# Fitting a minibinder to a halobacterial cupin

The target is a cupin domain-containing protein from Halobacteria, and the sequence used here may be only one domain of it.

Target sequence: MTDGHATDEHTTDGRTPDECAVNERVTDGGATDAYTTLDVGSAPREPSASSGTMHVDLIEELGCTEMRPKVWHLSPGDAMSYHRQTEQEEFYYVLSGPARMKIEGELMDVPEGTALRIPPETSRQVLNDTAENGDGDGSEGEHGEEHVWLIIGAPPVPDDGRAAAE

The binder is a helical miniprotein of 75 residues.

Starting binder: SEKKEIGLLYREIPPSQRFIAMNVLSERLGYGENMLDDNFSLEELAEIVEAGKKMSEEEFTAYAEKLAKKALARR

Predicted complex (target, then binder):
């Protein structure tokens, strides 16, 4: 007779039993001294002042101080600049792909779920060069799809970008 | 904000023309989170949008090159 395992006892600090399962870390934007949460899927997307590409600025939304995370949504025809950094290492992850990237002059497909580390001096460009009206050769008869990236730079150095080496 | 307005206006450029503009502008004007806002007023960007809607891709490429050169000359 194990009375504590199946019963809904109030063993937590006043929370109801349906709240003892912490399977959802994302709330309506809760913040404490220990952490901040955000549902990125419902967060407002803003156009970048650098490329017009839509993004969620997690630096601001989460109050990051040591890294610069952003989620980028590229529609067909969107491109970021072709550039390098001088101090920031960048982590890239394809949240929805396949996506496209130019690295050191080479244009490549980047499958969904791919992670990349790009050191500061490497020239890079994220782009969506799919056709908007690919109906002529599209077996599916659909428009090009959005690419979604998580990109994190650290350390947080303002204006770290430089023209690509070539 | 004005930064948001710049980005929204840039998106009014038709997609294939936007790709051309970004390729040309990234090569000439480079980098930065505020590249569009730092180099173009809202009025200038509106002119780019109208050009992108009206020009062929070849004409728009030449237009974008001239625009980048003017922006660099102002630095």
């Amino acid at each position: 007779m194990t009375d504590g395992h199946a019963t809904d006892e109030h063993t937590t600090d006043g929370r109801t039993p349906d709240e003892c399962a912490v399977n959802e870390r994302v709330t309506d934007g809760g913040a404490t001294d220990a952490y901040t949460t955000l549902d990125v899927g419902s967060a407002p997307r803003e156009p970048s002042a650098s490329s017009g590409t839509m993004h969620v600025d997690l630096i601001e939304e989460l109050g990051c101080t040591e890294m610069r995370p952003k989620v980028w949504h590229l529609s067909p025809g969107d491109a970021m600049s072709y550039h390098r950094q001088t101090e920031q290492e960048e982590f890239y992850y394809v949240l929805s792909g396949p996506a496209r990237m130019k690295i050191e002059g080479e244009l490549m497909d980047v499958p969904e779920g791919t992670a990349l580390r790009i050191p500061p001096e490497t020239s890079r460009q994220v782009l969506n060069d799919t056709a908007e009206n690919g109906d002529g050769d599209g077996s599916e008869g659909e428009h090009g799809e959005e690419h979604v990236w998580l990109i994190i730079g650290a350390p947080p150095v303002p204006d770290d970008g430089r023209a690509a080496a070539e | 904000s004005e930064k948001k307005e710049i980005g929204l206006l840039y998106r009014e450029i038709p997609p294939s023309q936007r790709f051309i503009a970004m390729n040309v502008l990234s090569e000439r004007l480079g980098y930065g989170e505020n590249m569009l806002d730092d180099n173009f007023s809202l009025e200038e960007l509106a002119e780019i949008v109208e050009a992108g809607k009206k020009m062929s891709e070849e004409e728009f490429t030449a237009y974008a090159e001239k625009l980048a050169k003017k922006a660099l000359a102002r630095r």

The site takes in the target's stretch from E46 to M54, the loop and strand from S75 to H83, and patches around L127 and R162. The binder meets it with three helices and the loop joining the second and third. Every structure and outcome here is computed, and nothing is measured.

Each variant makes one change to the working design, the best one so far.

## Contacts at D78 and P47

Does R18Q weaken or strengthen the binder's grip? R18, in its second helix, forms a salt bridge with the target's D78.

It weakens the predicted grip sharply, and the variant has no reliable placement on the target. Glutamine is polar but shorter and uncharged, so the lost charge pairing is the likely cause. R18 stays.

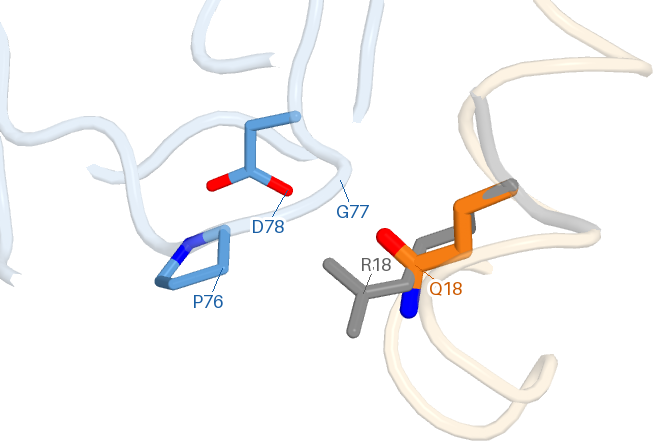
R18Q overlaid on the earlier design's pose near P76, G77 and D78, with the old side chain gray, the new one orange and target residues blue. These views use one predicted model apiece and draw its polar contacts as dashes; some don't hold up in repeat predictions, and the text doesn't count them.

Would L8N mature affinity? L8, in the binder's first helix, rests against the target's P47.

No, predicted affinity stays about flat. Asparagine only grazes P47, while the backbone of the binder's G32 gains a hydrogen bond to target S50. Leucine's nonpolar contact seems to contribute little, and the change is not kept.

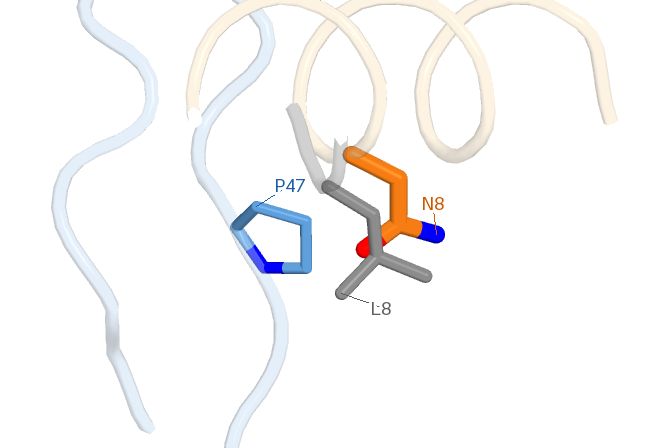
L8N beside the target's P47.

## The backbone from A49 to S51

Is D37T beneficial for engaging the target? D37, in the binder's third helix, makes a backbone-to-backbone hydrogen bond with target A49.

Yes, the prediction improves, and T37 enters the working design. Threonine keeps that bond and adds packing against A49, although binder L36 loses its own packing there. The binder's G32 and E33 also gain hydrogen bonds to target S50 and D159. A small, uncharged side chain probably suits the alanine's methyl group better than a carboxylate does.

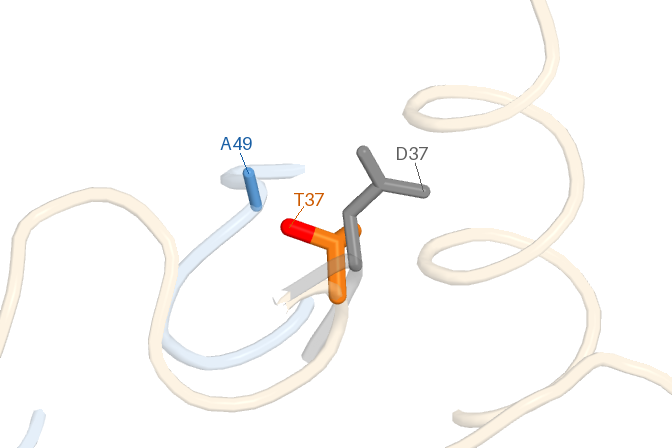
D37T next to the target's A49.

Does the L36F variant gain or lose affinity? The binder's L36 also bonds backbone to backbone with A49, and it lies against target S50 and S51.

It loses heavily in the prediction, with no trustworthy bound arrangement. A rigid ring may be too bulky for a spot where the two backbones come so close. Leucine remains.

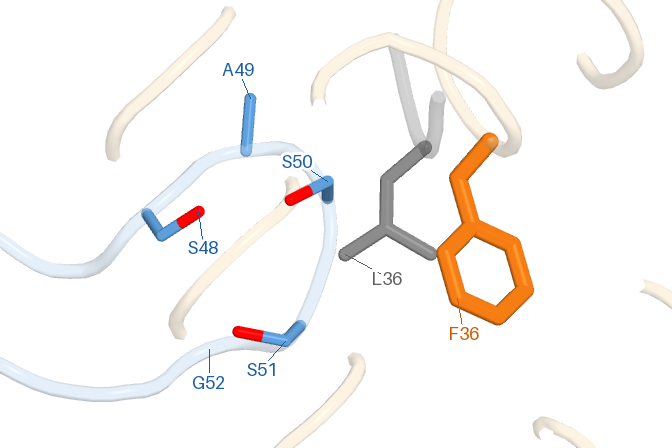
L36F with target residues S48 through G52.

## The surface around S81

How does M22N affect binding? M22, in the binder's second helix, nestles among target S51, A79, M80 and S81.

Very unfavourably, in the model: no convincing complex emerges, and the change is dropped. A short, polar amide probably cannot fill the space that methionine's long nonpolar chain occupies.

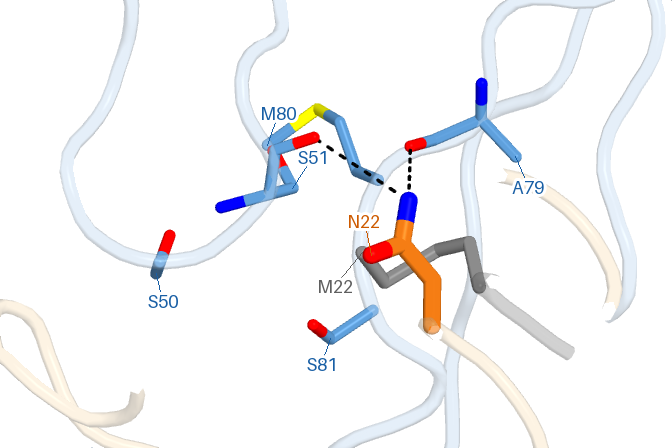
M22N among the target's S51, A79, M80 and S81.

Is the interaction likely to be reinforced by Y31N? Y31, in the binder's loop, lies across target S81, H83, G161 and R162.

No, the modelled interaction is left much as it was. Asparagine still touches S81 and H83 and hydrogen-bonds to S50 and S81, but no longer reaches G161 or R162. Binder E33 also loses its bond to the target's D159 backbone. The gains and losses may cancel, and tyrosine stays for now.

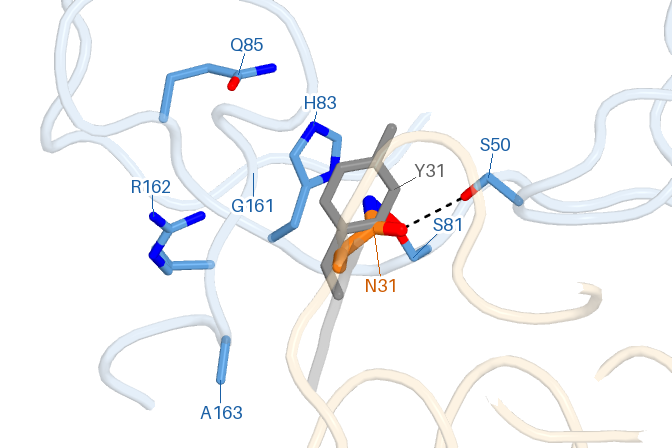
Y31N with target residues including S50, S81, H83, G161 and R162.

Does M22F loosen or tighten the grip? Here a ring replaces the binder methionine that sits against target S51, A79, M80 and S81.

It loosens the predicted grip greatly, leaving the binder's placement uncertain. Nonpolar character alone is evidently not enough: the space may be the wrong shape for a broad, stiff ring. M22 is retained.

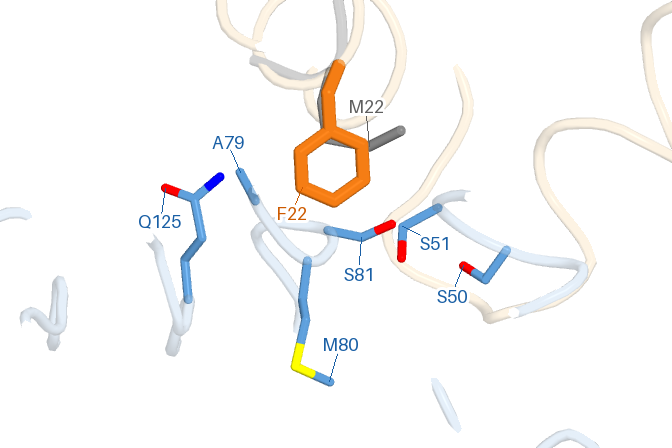
M22F superimposed on the earlier design's pose, near the target's S51, A79, M80 and S81.

## The rim and the serine-rich stretch

Would E27R count as an affinity-maturing change? E27, in the binder's second helix, has no consistent contact with the target.

Yes, predicted affinity rises, and R27 is carried forward. The contacts do not explain why. Arginine makes no lasting contact either, while binder F19 loses touch with target G77 and D129, and M22 with S81. One guess is that a positive charge suits this acid-rich target at a distance.

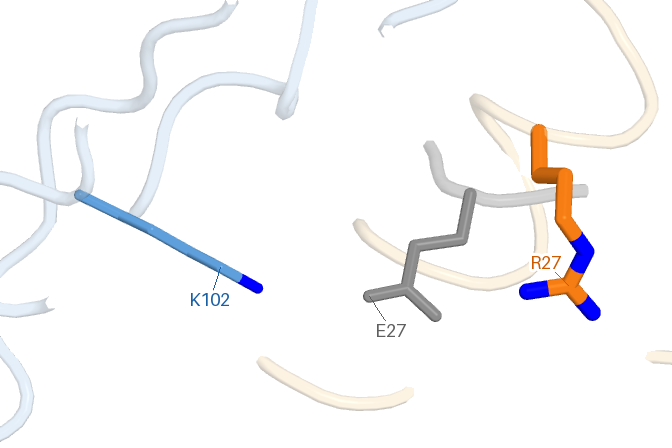
E27R shown with the target's K102.

With R27 in place, can L36F be regarded as beneficial? The binder's leucine still bonds to the target's A49 backbone and rests on S50 and S51.

No, it is again predicted to be severely detrimental, with no dependable pose, and is discarded. The repeat supports the idea that the ring fits this spot poorly.

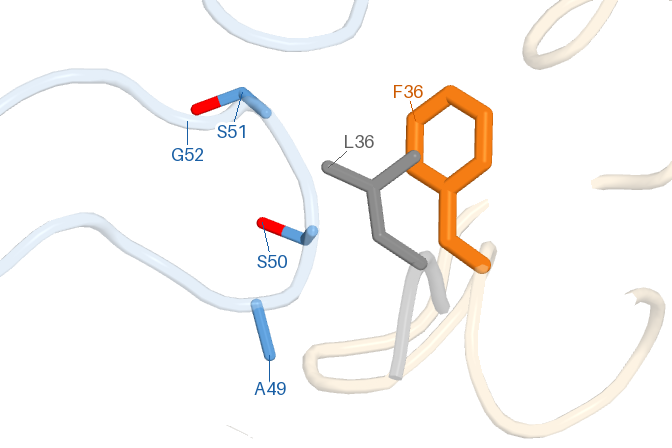
L36F alongside the target's A49, S50, S51 and G52.

## The H83 patch and the P47 edge

Does Y31V gain or lose affinity? The binder's Y31 now covers target S81, H83, G161, R162 and A163.

It gains predicted affinity, and V31 joins the working design. Valine reaches all the same residues, while binder E33 settles against target D159 and L36 returns to A49. As the asparagine variant also suggests, the ring seems dispensable. A compact nonpolar group may cover the patch while letting the loop sit closer.

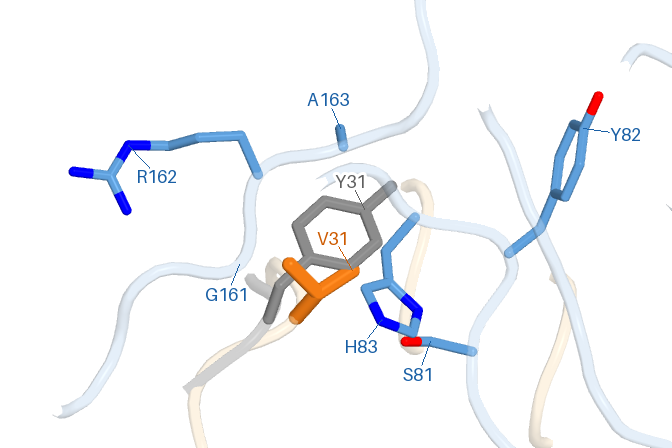
Y31V against the target's S81, H83, G161, R162 and A163.

What is the effect of G7A on binding? G7, in the binder's first helix, only brushes target P47, S48 and G52.

The computed effect is favourable, and A7 is adopted. The new methyl group rests on P47. Binder F19 picks up contacts with target G77, N128 and D129, though L36 again slips off A49. Alanine plausibly fills a small gap, and it also favours a helix more than glycine does.

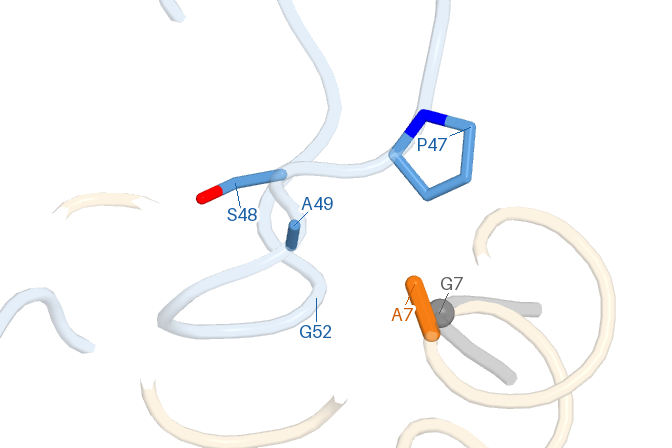
G7A near the target's P47, S48, A49 and G52.

## Around G52 and D78

Is R11H likely to reinforce the interaction? R11, in the binder's first helix, hydrogen-bonds to the backbone of target G52, lies against G52 and M54, and forms a salt bridge with D78.

No, the model has it undermined, so R11 stays. Histidine keeps the G52 contacts but misses M54, and offers D78 a hydrogen bond in place of the salt bridge. Binder R18 gains a bond to the target's P76 backbone. Arginine's reach and dependable charge are probably what is missed.

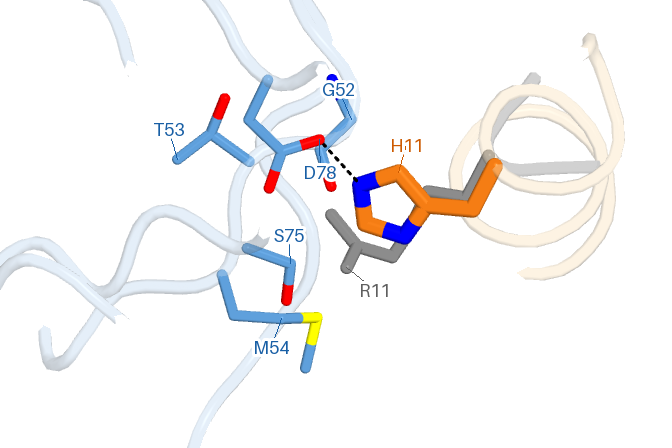
R11H with the target's G52, M54 and D78.

Does R18T weaken or strengthen the grip? The binder's R18 now leans on target G77 as well as pairing with D78.

It weakens the predicted grip by a wide margin and is set aside. Threonine scarcely reaches G77 and makes no salt bridge. The losses spread: binder M22 comes off target A79, S26 comes off S81, and the E33 backbone loses its bond to D159. The arginine may help seat the whole helix.

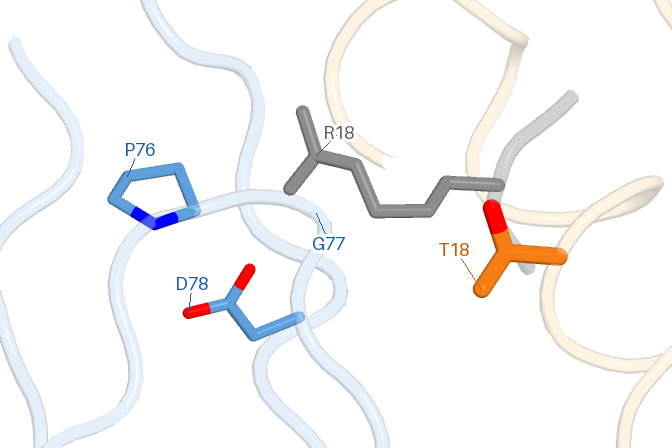
R18T beside the target's P76, G77 and D78.

Would R18L mature affinity? This puts a nonpolar side chain in place of the binder arginine that meets target G77 and D78.

No, predicted affinity erodes drastically, and no credible pose is found. Glutamine, threonine and leucine differ in shape and polarity, but none can pair a charge with D78, which points to the salt bridge as the requirement. R18 remains.

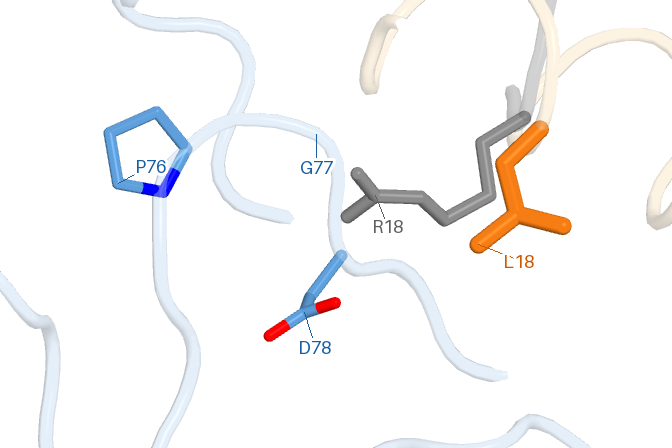
R18L laid onto the earlier design's pose, by the target's P76, G77 and D78.

## Packing at S81 and A49

Is S26W beneficial for engagement? S26, in the binder's second helix, sits against target S81.

No, it is predicted to be detrimental, and serine is kept. Tryptophan still touches S81 but finds no new partner. Binder R18 gains a bond to the target's P76 backbone, but M22 loses M80 and S81, and F19 loses N128. The large ring may prop the helix away from the surface.

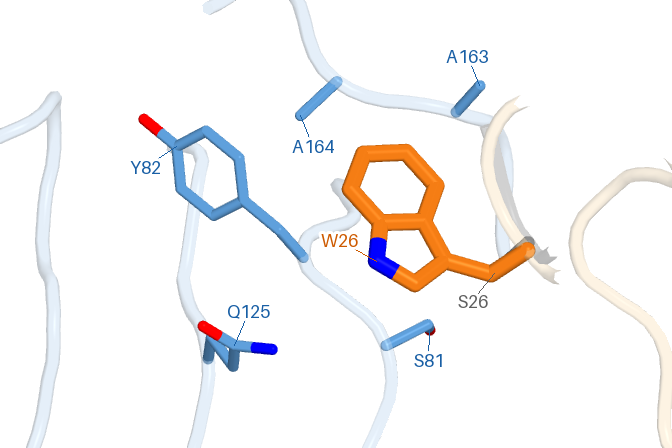
S26W with target residues including S81, Y82, Q125 and A163.

Does T37V gain or lose affinity? The binder's T37 holds target A49 through a backbone hydrogen bond and packing.

Neither: modelled affinity is essentially unchanged, so T37 stays. Valine preserves both interactions, though binder N34 loses contact with A49. The branched shape that threonine and valine share appears to matter more than the hydroxyl.

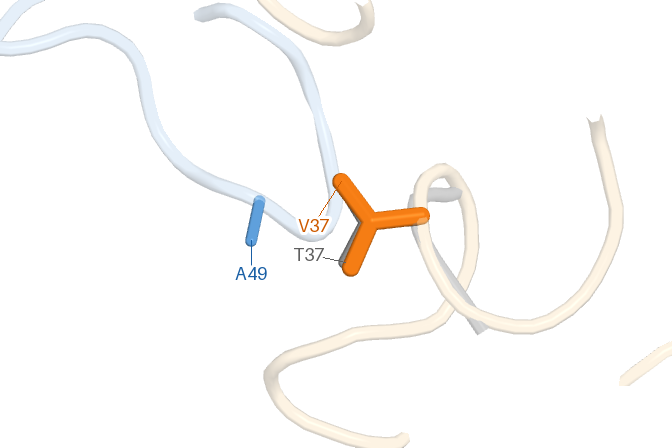
T37V at the target's A49.

How does M22L affect binding? The binder's M22 is once more in contact with target S51, A79, M80 and S81.

The predicted effect is about neutral, and methionine is kept. Leucine holds S51, A79 and M80 but not S81, and binder F19 loses target G77, N128 and D129. Set beside asparagine and phenylalanine, this suggests a need for a medium-sized, nonpolar side chain without a ring.

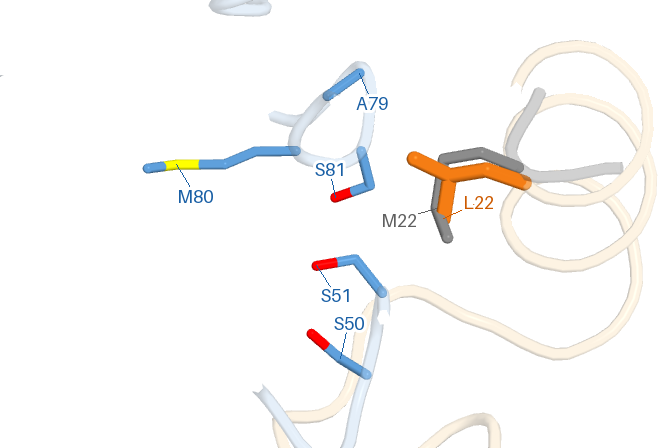
M22L amid the target's S51, A79, M80 and S81.

## The interface as a whole

The best design carries G7A/E27R/Y31V/D37T. Its predicted binding is far better than that of the starting design, and its interface is modelled with confidence.

Final binder: SEKKEIALLYREIPPSQRFIAMNVLSRRLGVGENMLTDNFSLEELAEIVEAGKKMSEEEFTAYAEKLAKKALARR

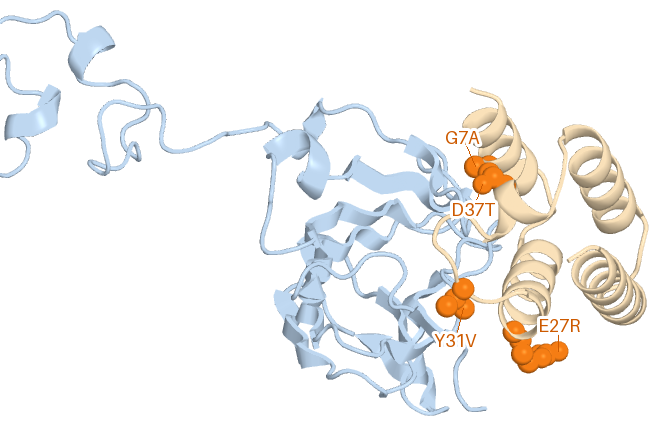
The final complex, with the target pale blue, the binder pale orange and the side chains that differ from the start as orange spheres.

The predictions favour a binder that meets the target's D78 with arginines at positions 18 and 11. Every replacement tried at 18 is very costly, and histidine at 11 also falls short. They favour methionine or leucine at binder position 22, against target S51, A79 and M80, and leucine at 36, where the binder's backbone bonds to A49.

Around those anchors, compact side chains do well in the models: alanine at 7 against target P47, valine at 31 against S81 and H83, and threonine or valine at 37 against A49. Arginine is preferred to glutamate at 27 for reasons that remain unclear, and position 8 tolerates a polar residue. The binder's F19, N23 and E33 also make contacts throughout, but are never varied, so their importance is untested.

The predictions argue against giving up a positive charge beside D78, putting a short polar residue at binder position 22, or introducing bulky aromatic rings at 22, 26 or 36.